Nanobody changes at a charged face of an acyl carrier protein

The site on this Amycolatopsis acyl carrier protein poses a mixed chemical problem. Acidic and basic side chains lie beside exposed hydrophobic ones, across loops and helices, so a binder must accommodate both signs of charge while covering nonpolar surface. The binder here is a nanobody of 121 residues. All structures and outcomes below are model predictions, and none is an experimental measurement.

Target sequence: MSTTEEQVRTLLIEKLRVKPDALGADVTLEELSFDSLVLIELSLLLEKRFGIRLAEGELTGEHSIAGVAELVDGKEAAVR

Starting nanobody: QVQLVESGGGLVQAGGSLRLSCAASGFTVSDVVTHWYRQAPGKEREWVAAIYRKRGRTHYADSVKGRFTISRDNAKNTVYLQMNSLKPEDTAVYYCNVVIYRLFREPEDYWGQGTQVTVSS

Co-folded model of the target and the binder:
Amino acid sequence: MSTTEEQVRTLLIEKLRVKPDALGADVTLEELSFDSLVLIELSLLLEKRFGIRLAEGELTGEHSIAGVAELVDGKEAAVR
Amino acid sequence: QVQLVESGGGLVQAGGSLRLSCAASGFTVSDVVTHWYRQAPGKEREWVAAIYRKRGRTHYADSVKGRFTISRDNAKNTVYLQMNSLKPEDTAVYYCNVVIYRLFREPEDYWGQGTQVTVSS
Repeated sequence: MSTTEEQVRTLLIEKLRVKPDALGADVTLEELSFDSLVLIELSLLLEKRFGIRLAEGELTGEHSIAGVAELVDGKEAAVR
Repeated sequence: QVQLVESGGGLVQAGGSLRLSCAASGFTVSDVVTHWYRQAPGKEREWVAAIYRKRGRTHYADSVKGRFTISRDNAKNTVYLQMNSLKPEDTAVYYCNVVIYRLFREPEDYWGQGTQVTVSS
């Protein structure tokens, strides 16, 4: 598990109260009960934590936790 | 107004089966993740299984995988835990749990009252 993925899991657990034991490897955000409003909140949390910008619709319910980490990593690399 | 009511617990011999029910009101069960937890005397609450939103993919603790099945009946707004091949180690109070996300508020964590399952050898 990457450091980015660990940080994303921590955000989900601490800020969004996701149950850590139910975070399977391939669970998606929509499966975690995240509707469009929760996805906006998560996008803002990710932007703040990682110093990135996420356009509307870039974070979707179809992302897995690893998929979110890959999105974040891609945004951080683009800033370099 | 959110309520979870577990039922179906009881005394059963090792190797037997029970089906637990979690009847929900105040929300739609297919819109949230529903979890089963259990707590044996003197132990911490232990996660057992989850059924995810919409498609209803399922996830299980290793200790129950292959023996327990979580399912959902959307018409009855009820989640089930079918427990087969029960062992004395499965003796516990079983709880259902949901987390509900509301606009501009902290996520809300709801638990049922629990139902006792006792497996005799």

Numbering runs sequentially along each chain and follows no antibody scheme. CDR1, CDR2 and CDR3 are the nanobody's binding loops. Each trial modifies the best design so far and is compared with it.

Trial 1 is p.Tyr52Glu/p.Tyr101Phe. In CDR2, Tyr52 hydrogen-bonds to the backbone of target Ala22 and rests against Val27 and Glu31. In CDR3, Tyr101 bonds to the target's Leu16 backbone and contacts Leu16, Ser33, Phe34 and Val38. The variant is predicted to fall far short of the starting design. No reliable binding arrangement emerges. A carboxylate near target Glu31 is a plausible cause, though the loss of the Tyr101 hydroxyl may also matter.

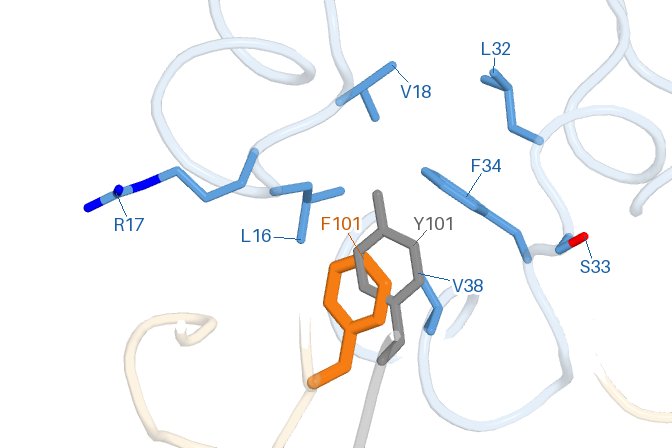
The p.Tyr101Phe change near target Leu16, Ser33, Phe34 and Val38, with the old side chain gray, the new one orange and target residues blue. Dashes in these pictures mark polar contacts in a single prediction; only those that persist from model to model count as bonds in the text.

Trial 2 is p.Val33Phe, in CDR1. Val33 sits against target Leu32, and its backbone hydrogen-bonds to Ser33. With this change, the complex is expected to form less readily. The model cannot place the binder with confidence, perhaps because a phenyl ring needs more room than this spot offers.

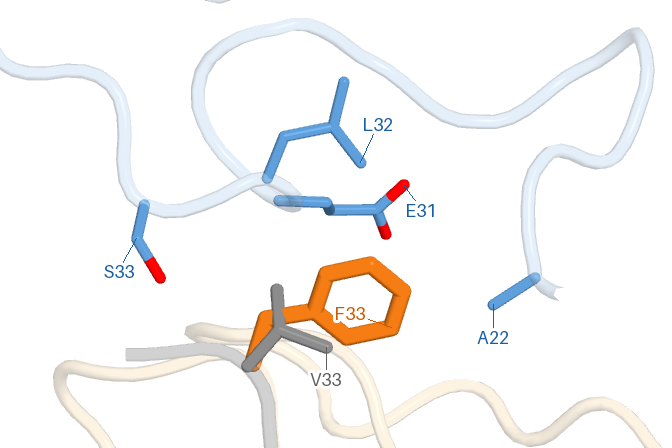
The p.Val33Phe change beside target Glu31, Leu32 and Ser33.

Trial 3 is p.Tyr52Phe/p.Leu103Ile. Tyr52 bonds to the target's Ala22 backbone, while Leu103 in CDR3 touches target Leu37. By prediction, this variant may well bind as tightly as the best design so far, and it is not adopted. Phe52 lies against target Ala22, Val27 and Glu31, Ile103 keeps the Leu37 contact, and binder Asp31 gains a backbone bond to target Ser33. The ring at 52 therefore seems more important than its hydroxyl, unless the other change compensates.

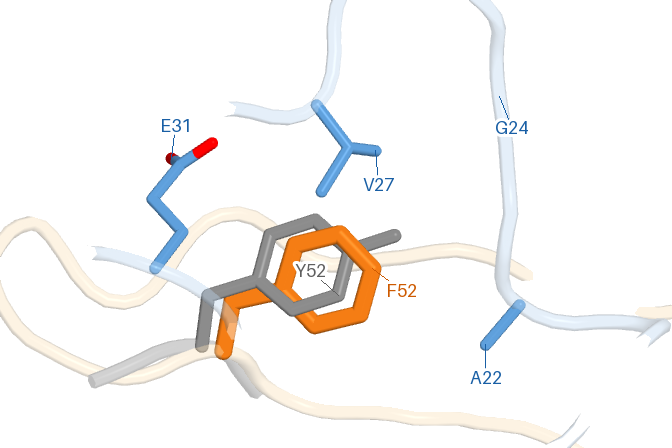
The p.Tyr52Phe change beside target Ala22, Val27 and Glu31.

Trial 4 is p.Tyr52Asp/p.Arg57Lys. Tyr52 covers target Val27 and Glu31. Arg57, also in CDR2, forms salt bridges with target Asp26 and Glu31 and bonds to the Asp26 backbone. Predicted binding is much poorer, and no dependable placement results. Aspartate may be repelled by this acidic patch, and lysine may not reproduce arginine's spread of hydrogen bonds, but the two effects cannot be separated.

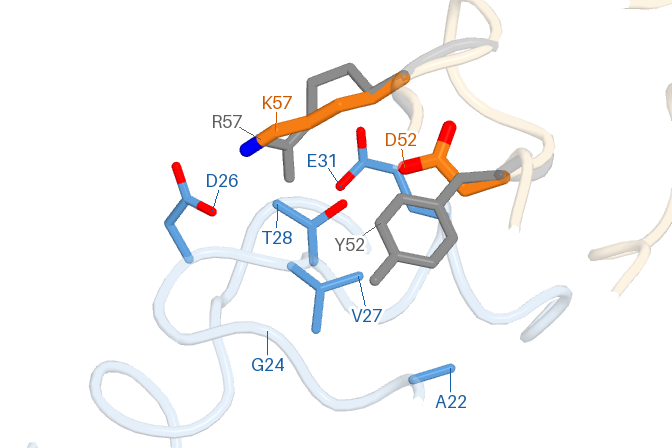
The p.Tyr52Asp/p.Arg57Lys variant laid onto the earlier design's pose, near target Ala22, Asp26, Val27 and Glu31.

Trial 5 is p.Leu103Ala, where the leucine contacts target Leu37. The variant is predicted to outperform the best design so far by a wide margin and is carried forward. Ala103 touches both Leu37 and Val38. Binder Tyr37 gains a hydrogen bond to target Asp21, binder Val99 meets target Lys19, and binder Tyr101 trades its contacts with target Leu16 for Val18. Binder Val33 loses its bond to target Ser33. The smaller side chain probably lets CDR3 settle closer to the helix, shifting the wider interface.

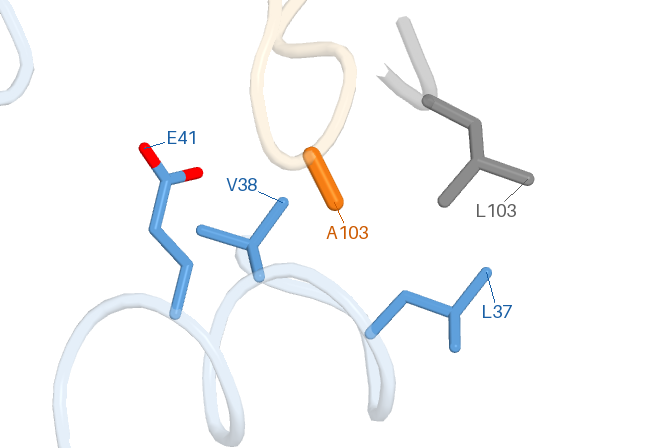
The p.Leu103Ala change beside target Leu37, Val38 and Glu41.

Trial 6 is p.Arg57Lys/p.Asn97Gln. Arg57 pairs with target Asp26 and Glu31, while Asn97, at the base of CDR3, only grazes target Lys19. The complex is expected to form far less readily. The binder's position becomes uncertain. Lysine at 57 has now appeared in two poor variants, which suggests that positive charge alone is insufficient, although it never appears on its own.

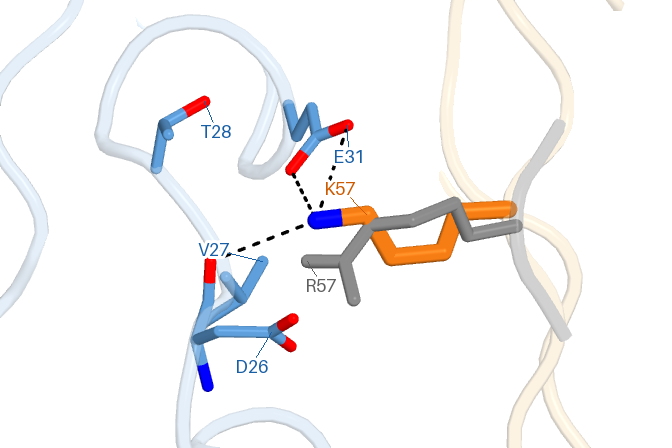
The p.Arg57Lys change near target Asp26, Val27, Thr28 and Glu31.

Trial 7 is p.Asp31Pro/p.Arg53Phe. Binder Asp31 in CDR1 brushes target Ser33. Arg53 in CDR2 bonds to the target's Glu30 backbone, shares a backbone hydrogen bond with Glu31, and rests against Glu31 and Ser33. The modelled variant may well bind less tightly. Pro31 gains a backbone bond to target Ser33, and Phe53 keeps the earlier contacts except the bond to Glu30. Losing a donor beside acidic residues may be the cost, or proline may constrain CDR1.

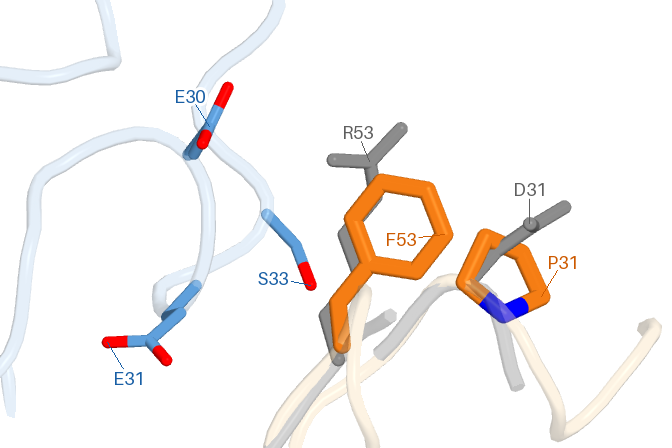
The p.Asp31Pro/p.Arg53Phe changes near target Glu30, Glu31 and Ser33.

Trial 8 is p.Asp31Ser/p.Lys54Gly. Binder Asp31 has only marginal contact with target Ser33, and Lys54 in CDR2 lies against target Glu30 in a salt bridge. Binding is predicted to be better, and both changes are kept. Ser31 remains marginal and Gly54 has no lasting target contact, so the contacts do not explain the gain. Removing a negative charge near an acidic surface could help, as could the backbone freedom of glycine.

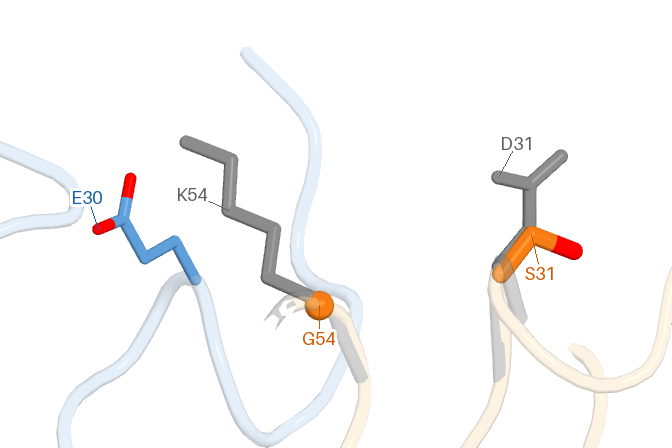
The p.Asp31Ser/p.Lys54Gly changes, with target Glu30.

Trial 9 is p.Tyr101Ile/p.Ala103Leu. Tyr101 now rests against target Val18 and Phe34, and Ala103 against Leu37 and Val38. The variant is predicted to underperform the best design so far badly. Ile101 contacts Phe34 and Val38, and Leu103 contacts Leu37 and Glu41. Binder Ser31 gains a backbone bond to target Ser33, but binder Tyr37 loses target Asp21, and binder Phe104 loses its hold on target Ile40 and its bond to Glu41. Restored bulk at 103 may displace the loop, consistent with trial 5, though Ile101 could contribute.

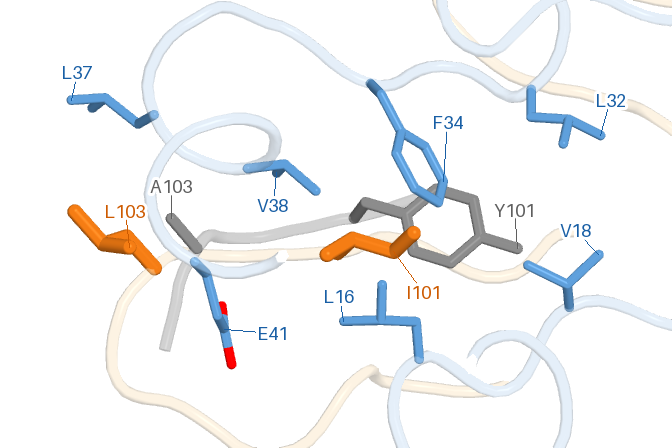
The p.Tyr101Ile/p.Ala103Leu changes among target Val18, Phe34, Leu37, Val38 and Glu41.

Trial 10 is p.Ser31Arg/p.Arg57Ser. Ser31 skims target Ser33, while Arg57 bonds to the target's Asp26 backbone and pairs with Glu31. The complex is expected to form much less readily. Arg31 adds no substantial contact, and Ser57 offers only a hydrogen bond to target Glu31. The likelier cause is the loss of arginine's charge and reach at 57.

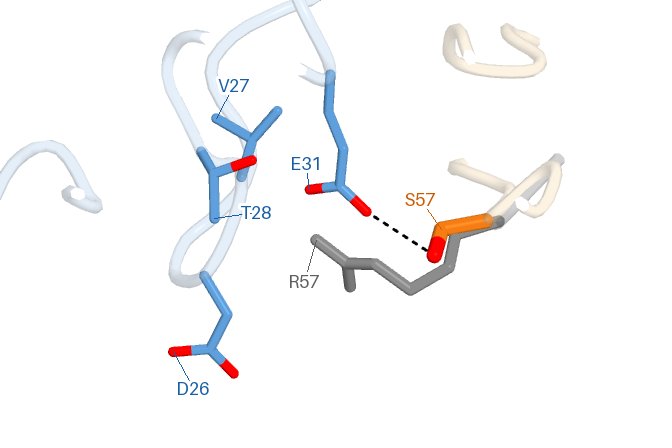
The p.Arg57Ser change near target Asp26, Val27, Thr28 and Glu31.

Trial 11 is p.Asn97Gly, replacing a residue that lightly touches target Lys19. This change alone is predicted to loosen binding. Gly97 makes no persistent target contact, and binder Phe104 loses target Ile40. Asn97 may support the shape of CDR3, which would explain an effect so far along the loop.

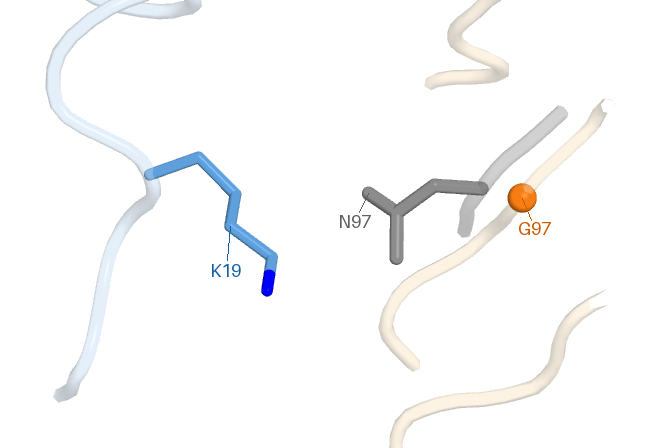
The p.Asn97Gly change near target Lys19.

Trial 12 is p.Arg102Asp, in CDR3. Arg102 makes only glancing contact with target Val38 and Glu41. Computed binding is far poorer. Asp102 stays at the fringe of Glu41. Binder Pro107 gains target Leu16, but binder Tyr37, Val99 and Tyr101 lose target Asp21, Lys19 and Val18, respectively. Reversing the charge near Glu41 probably creates repulsion, which can act without close contact.

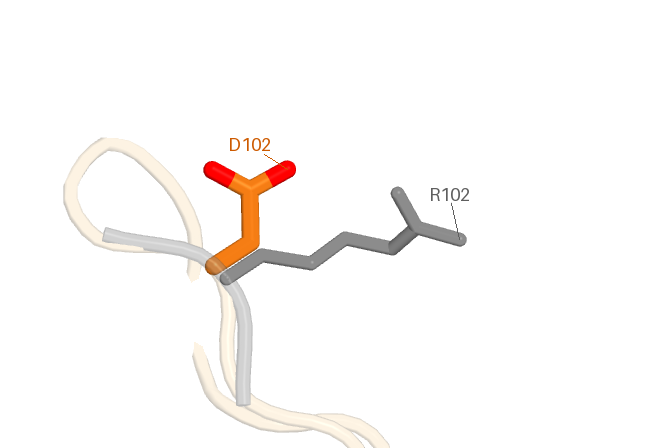
The p.Arg102Asp change, with no target residue close enough to be drawn.

Trial 13 is p.Arg53His/p.Tyr101Arg. Arg53 bonds to the backbones of target Glu30 and Glu31, and Tyr101 lies against target Val18 and Phe34. The variant is predicted to outperform the best design so far, and both changes are carried forward. His53 hydrogen-bonds to Glu30 and keeps the backbone bond to Glu31. Arg101 bonds to the backbones of target Leu16 and Arg17 while still touching Phe34. Binder Pro107 gains target Leu16, whereas binder His35, Tyr37 and Val99 lose target Ala22, Asp21 and Lys19, respectively. The new hydrogen bonds plausibly outweigh these losses, but neither change can be credited alone.

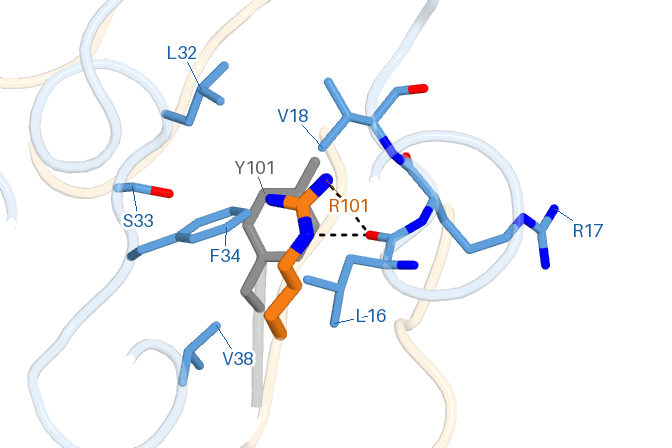
The p.Tyr101Arg change near target Leu16, Arg17, Val18 and Phe34.

Trial 14 is p.His35Lys/p.Arg101Val. His35 in CDR1 rests against target Lys19, and Arg101 bonds to the target backbone at Leu16 and Arg17. The complex is expected to form far less readily. The prediction settles on no trustworthy arrangement. Lys35 would put like charges together, and valine has no side-chain donors, so either could be responsible.

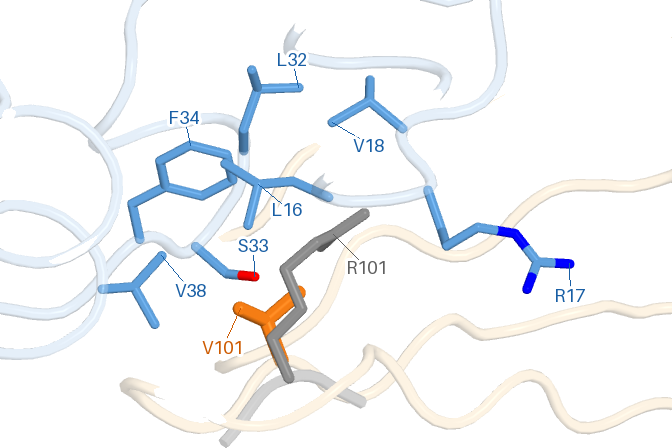
The p.Arg101Val change, with the variant laid onto the earlier design's pose near target Leu16, Arg17 and Phe34.

Trial 15 is p.Tyr52His/p.His53Tyr. Tyr52 bonds to the target's Ala22 backbone and contacts Ala22, Val27 and Glu31, while His53 bonds to target Glu30. The modelled variant may well bind less tightly. His52 preserves the tyrosine's contacts, but Tyr53 loses the hydrogen bond to Glu30. Binder His59 and Arg101 gain contacts with target Ala22 and Val18, respectively. As in trial 7, a lost bond to Glu30 accompanies a decline, although the smaller ring at 52 may share responsibility.

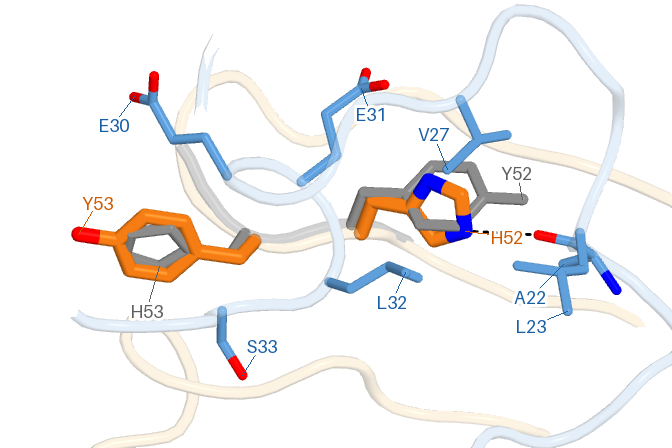
The p.Tyr52His/p.His53Tyr changes near target Ala22, Val27, Glu30 and Glu31.

Trial 16 is p.Asp109Thr. Asp109 in CDR3 forms salt bridges with target Arg17 and Lys19. Predicted binding is poorer. Thr109 scarcely reaches Lys19, although binder Arg101 gains target Val18. A neutral side chain apparently cannot replace the carboxylate at this basic patch.

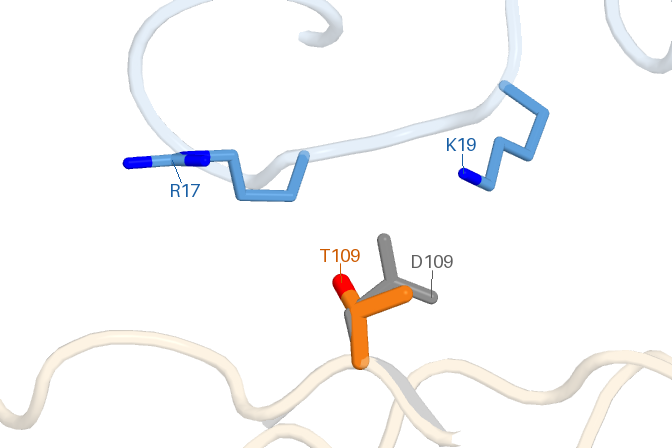
The p.Asp109Thr change near target Arg17 and Lys19.

The best design overall comes from trial 13 and carries p.Asp31Ser/p.Arg53His/p.Lys54Gly/p.Tyr101Arg/p.Leu103Ala. It is predicted to bind far better than the starting nanobody, with a confidently modelled interface.

Final nanobody: QVQLVESGGGLVQAGGSLRLSCAASGFTVSSVVTHWYRQAPGKEREWVAAIYHGRGRTHYADSVKGRFTISRDNAKNTVYLQMNSLKPEDTAVYYCNVVIRRAFREPEDYWGQGTQVTVSS

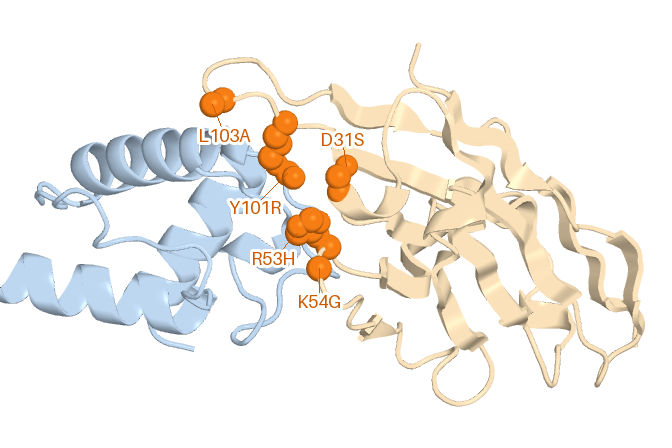
The whole final complex, with the target pale blue, the binder pale orange and side chains that differ from the start shown as orange spheres.

The predictions favor a binder whose charges match the target patch by patch. Facing target Asp26, Glu30 and Glu31, they favor arginine at binder 57, a tyrosine or phenylalanine ring at 52, and a side chain such as histidine at 53 that can bond to Glu30. Binder Arg55 also pairs with Glu31 but is never varied. Facing target Arg17 and Lys19, they favor aspartate at 109, accompanied by the unvaried Glu106. Arginine at 101 suits the target backbone at Leu16 and Arg17.

Along the target helix from Leu37 to Leu44, the predictions favor a small alanine at binder 103, with Phe104 covering target Ile40 and Leu44 and Arg102 near Glu41. Compact Val33 and Asn97 are worth retaining in the binder, as is the Ser31/Gly54 pair. Single changes argue against a large ring at 33, glycine at 97, leucine at 103, an acid at 102 and loss of the acid at 109. Paired changes argue, less firmly, against acids at 52, lysine at 35, branched aliphatic residues at 101 and replacing Arg57.